Binder design against an HPr-rel-A system PqqD family protein

The target was an HPr-rel-A system PqqD family protein from Marinobacterium.

Target sequence: MDELRWYLDFSYAEASRRWQDGAVVFHPLSGDTFELNDLADHLLCCLDGQNPQTTESLIGQAAALYVEIEELPRIVGDTLHLLQECQLVRAL

Starting minibinder: MKKLVEVKLPKEELKEFLSEVSGEEVTDEDLKNIFQIQSKGKLVAIARHVELDKDKVIIEYWVEV

Here is the predicted structure of the unmutated complex.
Amino acid sequence: MDELRWYLDFSYAEASRRWQDGAVVFHPLSGDTFELNDLADHLLCCLDGQNPQTTESLIGQAAALYVEIEELPRIVGDTLHLLQECQLVRAL
Amino acid sequence: MKKLVEVKLPKEELKEFLSEVSGEEVTDEDLKNIFQIQSKGKLVAIARHVELDKDKVIIEYWVEV
Repeated sequence: MDELRWYLDFSYAEASRRWQDGAVVFHPLSGDTFELNDLADHLLCCLDGQNPQTTESLIGQAAALYVEIEELPRIVGDTLHLLQECQLVRAL
Repeated sequence: MKKLVEVKLPKEELKEFLSEVSGEEVTDEDLKNIFQIQSKGKLVAIARHVELDKDKVIIEYWVEV
């Protein structure tokens, strides 16, 4: 099966901080700083310290918090690919 | 269609955090130029304007909806 499995190559908990209005991550390998929305922050938290996970697994975890979003699977997929472009997540 | 998003973060707490994780002192001037966010879709935003006041960092950007 050629299904993508997502993982982090850094500790998100040690590299990030959240406040009421938003979250910020400092990527220790690139040196870049990003402001993140709630979904991106949540997905990175789900991946932190874990074995690689499929997009379907992450959709299931996001659905527990974002129950009213009809296009959630597409939005999660889009968010993961954007995080990959920012080098915040990797795929196998 | 684009929507304006405004995020207000506590300036001194942000400076302390970034100094700790980067290992270097982060000044107010650094905050104006430190965000390397590029919008490449609906959910990742480019910081269009970073404004500082006494207590806050205000990050304004546009997202495609």

All structures and binding outcomes described here came from computation, and none was measured.

1. The first design combined Glu13Asp and Ile34Phe. In the starting binder, our initial reference, helical Glu13 formed a salt bridge with target Arg17 and hydrogen-bonded to Trp19, while loop residue Ile34 grazed target Thr33. The pair was predicted to weaken binding. Phe34 rested on Thr33, but Asp13 lost both polar interactions, probably for lack of reach, and binder Glu20 paired with Arg17 instead.

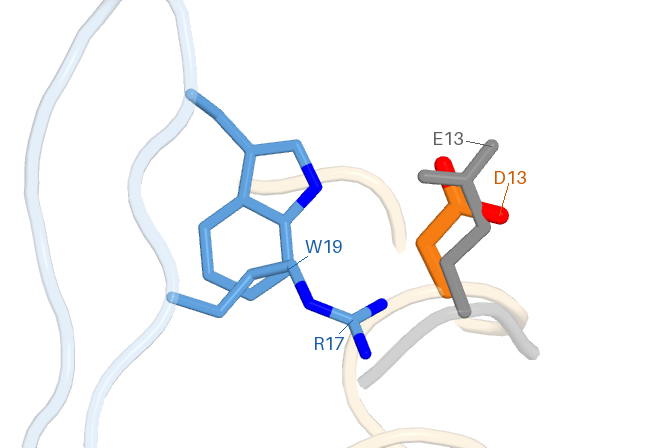
Glu13Asp beside target Arg17 and Trp19, with the old side chain gray, the new one orange and target residues blue. Here and below, any dashes link polar atoms that lie close in one sampled model; a bond that most other predictions lack is treated as absent in the text.

2. Ile34Tyr and Lys40Leu altered two loop residues, the first brushing target Thr33 and the second lying against Glu85. This design was inferior by the score. The binder shifted, placing Tyr34 on Thr33 and Leu40 just within reach of target Leu82. The leucine apparently found little surface to bury.

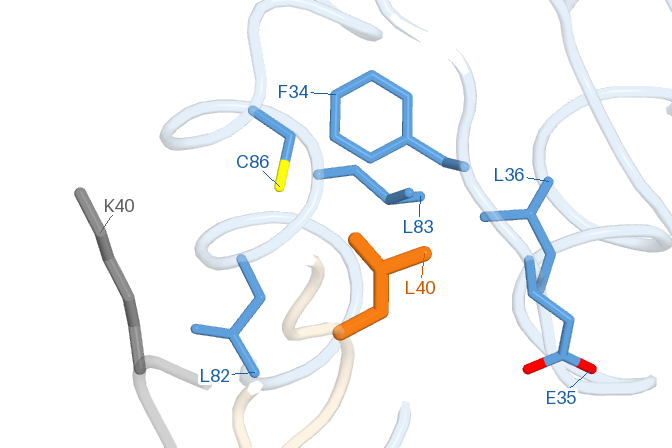
Lys40Leu with target Phe34, Glu35, Leu36, Leu82, Leu83 and Cys86, the old binder superposed on the new pose.

3. Pro10Trp and Glu13Tyr replaced two residues that leaned on target Trp19, one from the first strand and one from the helix. The changes were predicted to be strongly deleterious. No reliable binding arrangement emerged, so crowding around Trp19 and loss of the salt bridge to target Arg17 remained only plausible explanations.

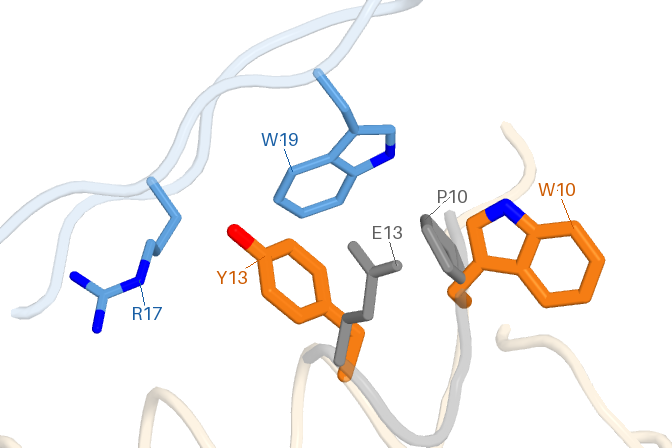
Pro10Trp and Glu13Tyr with target Arg17 and Trp19.

4. Val21Ala, Gln38Ile and Val44Pro came next. Helical Val21 contacted target Phe26, Gln38 in the second strand had no consistent partner, and loop residue Val44 skimmed target Leu82 and Cys86. The design was predicted to strengthen binding and became the reference. Ile38 nestled among target Phe34, Leu36, Leu82, Leu83 and Cys86, and binder Gln36 gained a backbone hydrogen bond to target Glu35. Ala21 still met Phe26, and Pro44 grazed Leu82. Filling a hydrophobic pocket with a strand-favoring side chain was the likeliest benefit, although the changes were not separated.

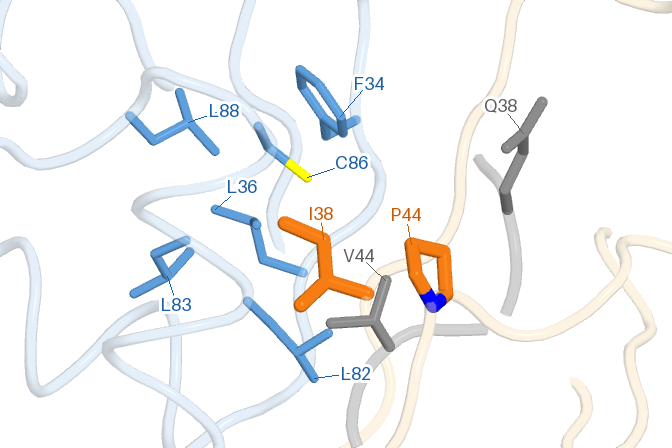
Gln38Ile and Val44Pro with target Phe34, Leu36, Leu82, Leu83, Cys86 and Leu88, the old binder superposed on the new pose.

5. Leu18Ala and Ile37Tyr changed residues with only glancing contacts: helical Leu18 with target Val24, Phe26 and Thr33, and strand residue Ile37 with Glu35. Together they were predicted to destabilize the complex greatly. Neither replacement engaged the target consistently, and binder Tyr61 lost its hydrogen bond to Glu35. The original side chains may have helped hold the binding face in shape.

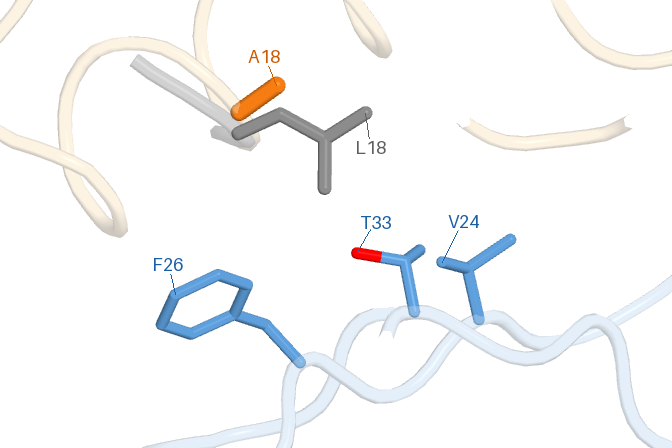
Leu18Ala with target Val24, Phe26 and Thr33.

6. Ala21Val and Ser22Thr enlarged two helix residues facing target Phe26, while Ile38Thr replaced the occupant of the hydrophobic pocket. The combination was predicted to be deleterious. Both helix positions kept touching Phe26, but Thr38 had no lasting contact, and hydrogen bonds from binder Gln36 and Tyr61 to target Glu35 disappeared. Threonine was probably too small and polar for the pocket.

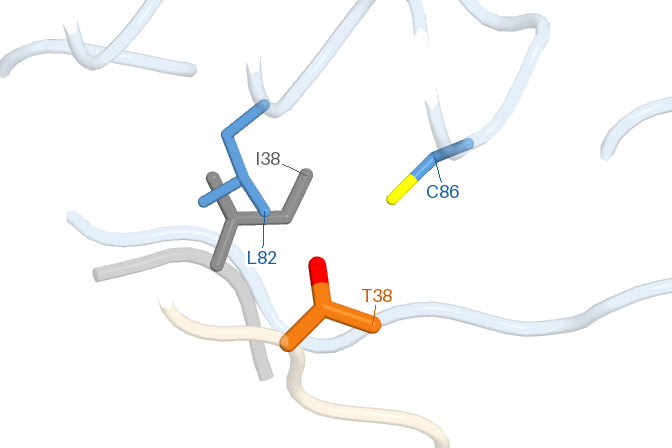
Ile38Thr with target Leu82 and Cys86, the old binder superposed on the new pose.

7. Ala21Gly removed the methyl group against target Phe26, and Phe35Tyr added a hydroxyl to the loop ring lying on target Val24 and Thr33. This design was far inferior by the score and could not be placed on the target with confidence. Glycine may have loosened the helix, or the hydroxyl may have been costly to bury.

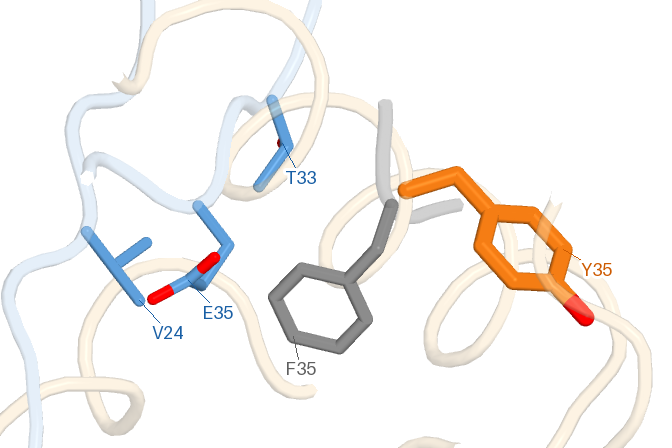
Phe35Tyr with target Val24, Thr33 and Glu35, the variant superposed on the earlier pose.

8. Leu9Arg was paired with Ser39Asp. Leu9, in the first strand, sat against target Gly22, and loop residue Ser39 lightly touched Asn37 and Leu82. The pair was predicted to be beneficial and was carried forward as the reference. Arg9 lay against target Trp19 and formed salt bridges with Asp21 and Glu35, while Asp39 hydrogen-bonded to Asn37. Binder Lys40 also reached target Asp78, although Glu13 let go of Trp19. Better polar complementarity at either changed site could have explained the gain.

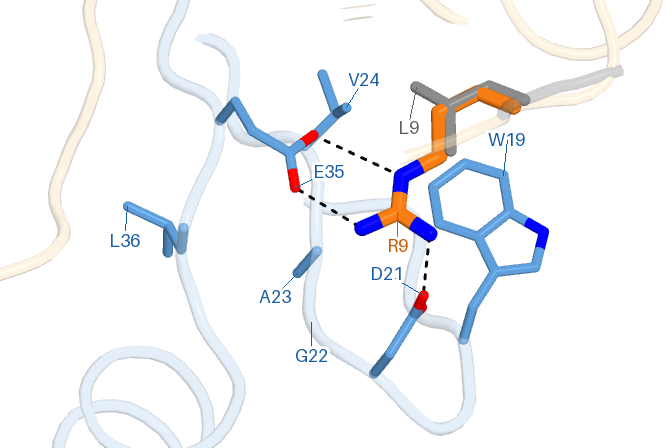
Leu9Arg with target Trp19, Asp21, Gly22, Ala23, Val24, Glu35 and Leu36.

9. Arg9Leu came with Ile37Val and Leu43Lys. Arg9 had bridged target Asp21 and Glu35, Ile37 had rested on Glu35, and loop residue Leu43 had no regular partner. Binding was predicted to weaken. Leu9 returned to target Gly22, Val37 scarcely reached Glu35, and Lys43 brushed target Leu82 and Glu85. The lost salt bridges and thinner strand packing may both have contributed.

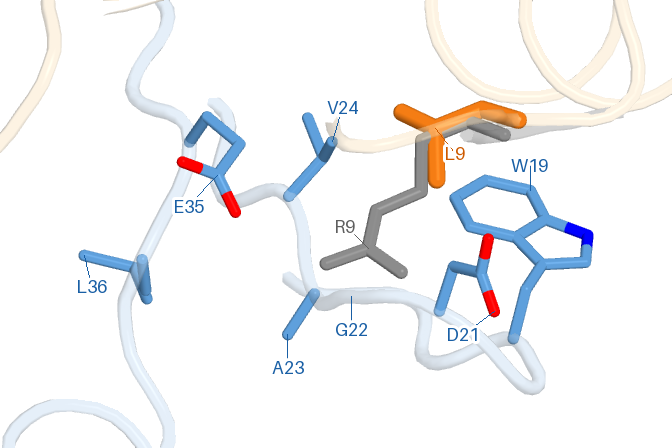
Arg9Leu with target Trp19, Asp21, Gly22, Ala23, Val24, Glu35 and Leu36.

10. This design carried Phe17Val, Ile37Phe and Gly41Ser. From the helix, Phe17 covered target Ala15, Ser16, Arg17 and Val24; Ile37 met Glu35, and loop residue Gly41 skimmed Arg74 and Ile75. The changes were predicted to weaken binding severely. No dependable pose was obtained, but valine seemed unlikely to cover the ring's footprint, and the added bulk elsewhere may have compounded that.

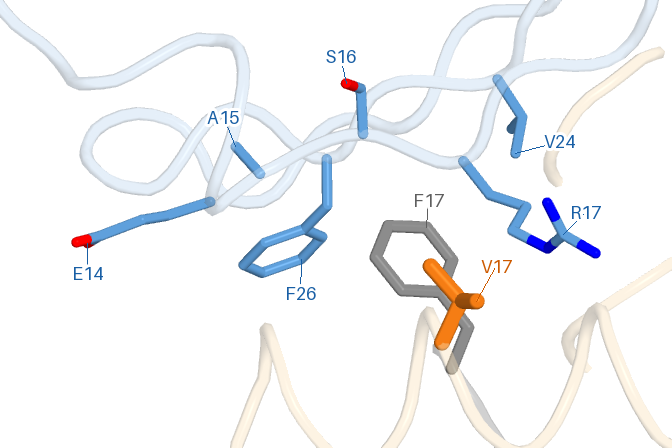
Phe17Val with target Glu14, Ala15, Ser16, Arg17, Val24 and Phe26.

11. Arg9Leu was tried with Lys40Gly, replacing residues that formed salt bridges with target Asp21 and Glu35, and with Asp78, respectively. The result was predicted to be about neutral, and the reference stayed. Leu9 contacted target Gly22 and Gly40 grazed Asn37. New hydrogen bonds, from the binder's Lys8 backbone to Asp21 and from Glu13 to target Trp19, may have compensated. These salt bridges therefore looked dispensable, and Arg9Leu alone could not safely be blamed for design 9.

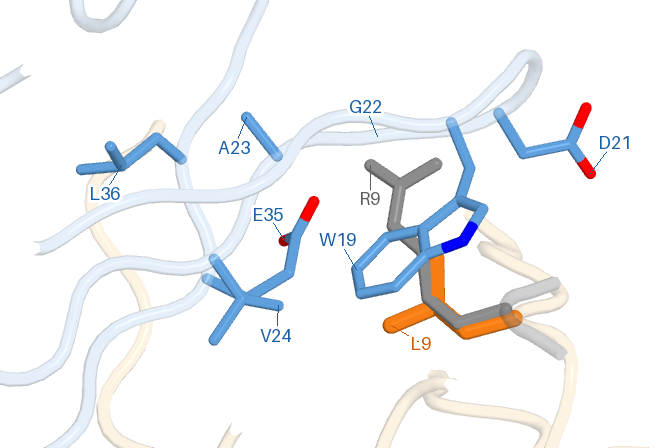
Arg9Leu shown among target Trp19, Asp21, Gly22, Ala23, Val24, Glu35 and Leu36.

12. Arg9Gln, Phe35Leu and Ile38Tyr changed the partner of target Asp21 and Glu35, the ring on Val24 and Thr33, and the pocket residue. They were predicted to be highly deleterious. In a shifted pose, Gln9 hydrogen-bonded to Glu35, Leu35 took over binder Gln36's backbone bonds to Thr33 and Glu35, and Tyr38 only brushed target Asn37. The strand had apparently slipped in register, perhaps because tyrosine was too large for the pocket.

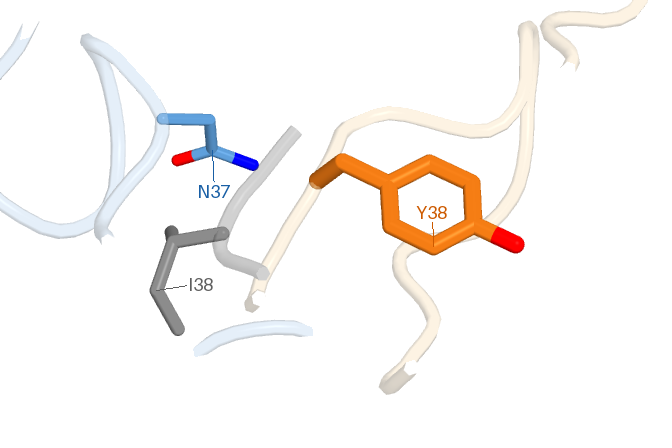
Ile38Tyr with target Asn37, the old binder superposed on the new pose.

13. Ala21Glu and Ser22Met replaced the helix pair against target Phe26, and Ile34Asp replaced a loop contact with Thr33. The design was predicted to destabilize the complex substantially. None of the new residues held a contact, and binder Asp39 and Lys40 lost contacts with target Asn37 and Asp78. Added charge and length probably suited these close packing sites poorly.

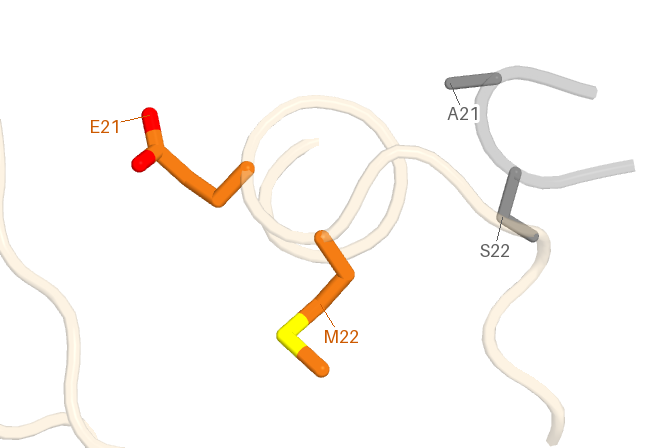
Ala21Glu and Ser22Met, the old binder superposed on the new pose, with no target residues drawn.

14. Leu14Met and Leu18Val changed helix residues resting on target Val24 and Thr33, respectively. The design was far inferior by the score. Met14 touched target Trp19 as well as Val24, Val18 hardly reached Thr33, and binder Ile37, Ile38 and Lys40 lost packing against target Glu35, Leu83 and Asp78. The local contacts did not explain so large an effect; altered seating of the helix was one possibility.

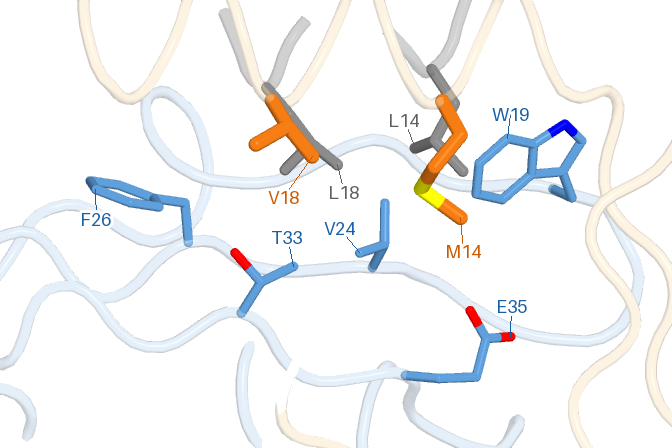
Leu14Met and Leu18Val with target Trp19, Val24, Phe26, Thr33 and Glu35.

15. Ala21Val enlarged the residue on target Phe26, while Ile38Ala shortened the one in the pocket. Binding was predicted to weaken sharply. Val21 stayed on Phe26, but Ala38 kept neither the pocket contacts nor isoleucine's backbone bonds to target Glu35 and Asn37, and binder Asp39 also left Asn37. Emptying the pocket plausibly released this end of the strand.

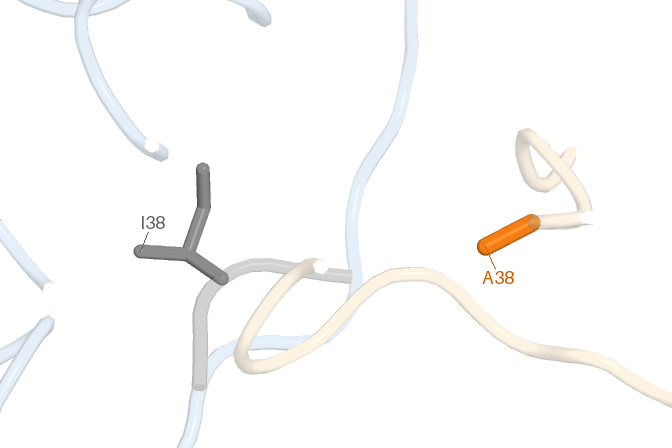
Ile38Ala, the old binder superposed on the new pose, with no target residues drawn.

16. Ile38Ala was combined with Ser22Thr and Glu51Arg. Ile38 had filled the pocket, Ser22 had touched target Phe26, and Glu51 in the third strand had no persistent contact. The design was predicted to be deleterious. Thr22 remained on Phe26 and Arg51 found no partner. Ala38 kept target Phe34 and the backbone bond to Glu35 but lost the rest of the pocket, a partial hold that may explain the smaller penalty than in design 15.

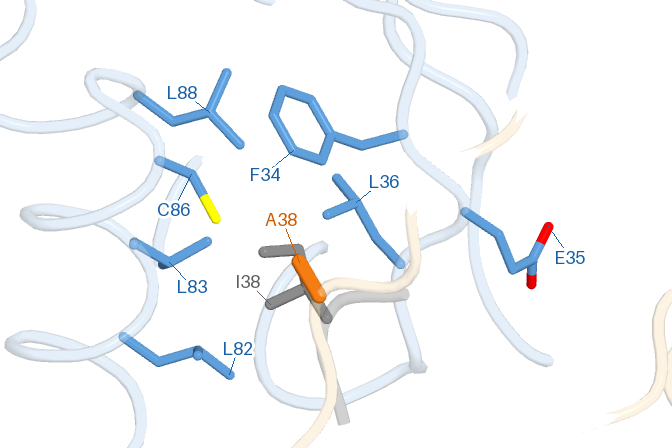
Ile38Ala with target Phe34, Glu35, Leu36, Leu82, Leu83, Cys86 and Leu88.

Design 8 was the best overall and was far superior to the start by the score, with a confidently predicted interface. It carried Leu9Arg, Val21Ala, Gln38Ile, Ser39Asp and Val44Pro.

Final sequence: MKKLVEVKRPKEELKEFLSEASGEEVTDEDLKNIFQIIDKGKLPAIARHVELDKDKVIIEYWVEV

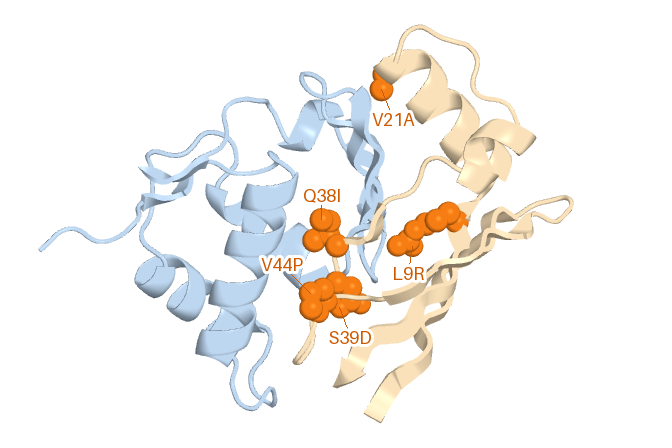
The final complex, with the target pale blue, the binder pale orange and side chains that differ from the start as orange spheres.

The predictions favored a binder strand whose residues 36 and 38 paired with the backbone of target Thr33, Glu35 and Asn37, with Ile38 filling the pocket of Phe34, Leu36, Leu82, Leu83, Cys86 and Leu88. Every design replacing that isoleucine with a smaller, polar or aromatic residue fared worse, though always alongside other changes. On the neighboring target surface around Val24, Phe26 and Thr33, they favored hydrophobic binder residues Leu14, Phe17, Leu18, Ile34 and Phe35, with small Ala21 and Ser22 against Phe26.

At the edges, the preferred binder kept Pro10 on target Trp19, a full-length Glu13 for Arg17, and Asp39 for Asn37. Its Arg9 and Lys40 complemented acidic target residues but appeared replaceable. The predictions argued against aromatics at binder positions 10 and 13, shorter side chains at 17 and 18, and long or charged ones facing target Phe26.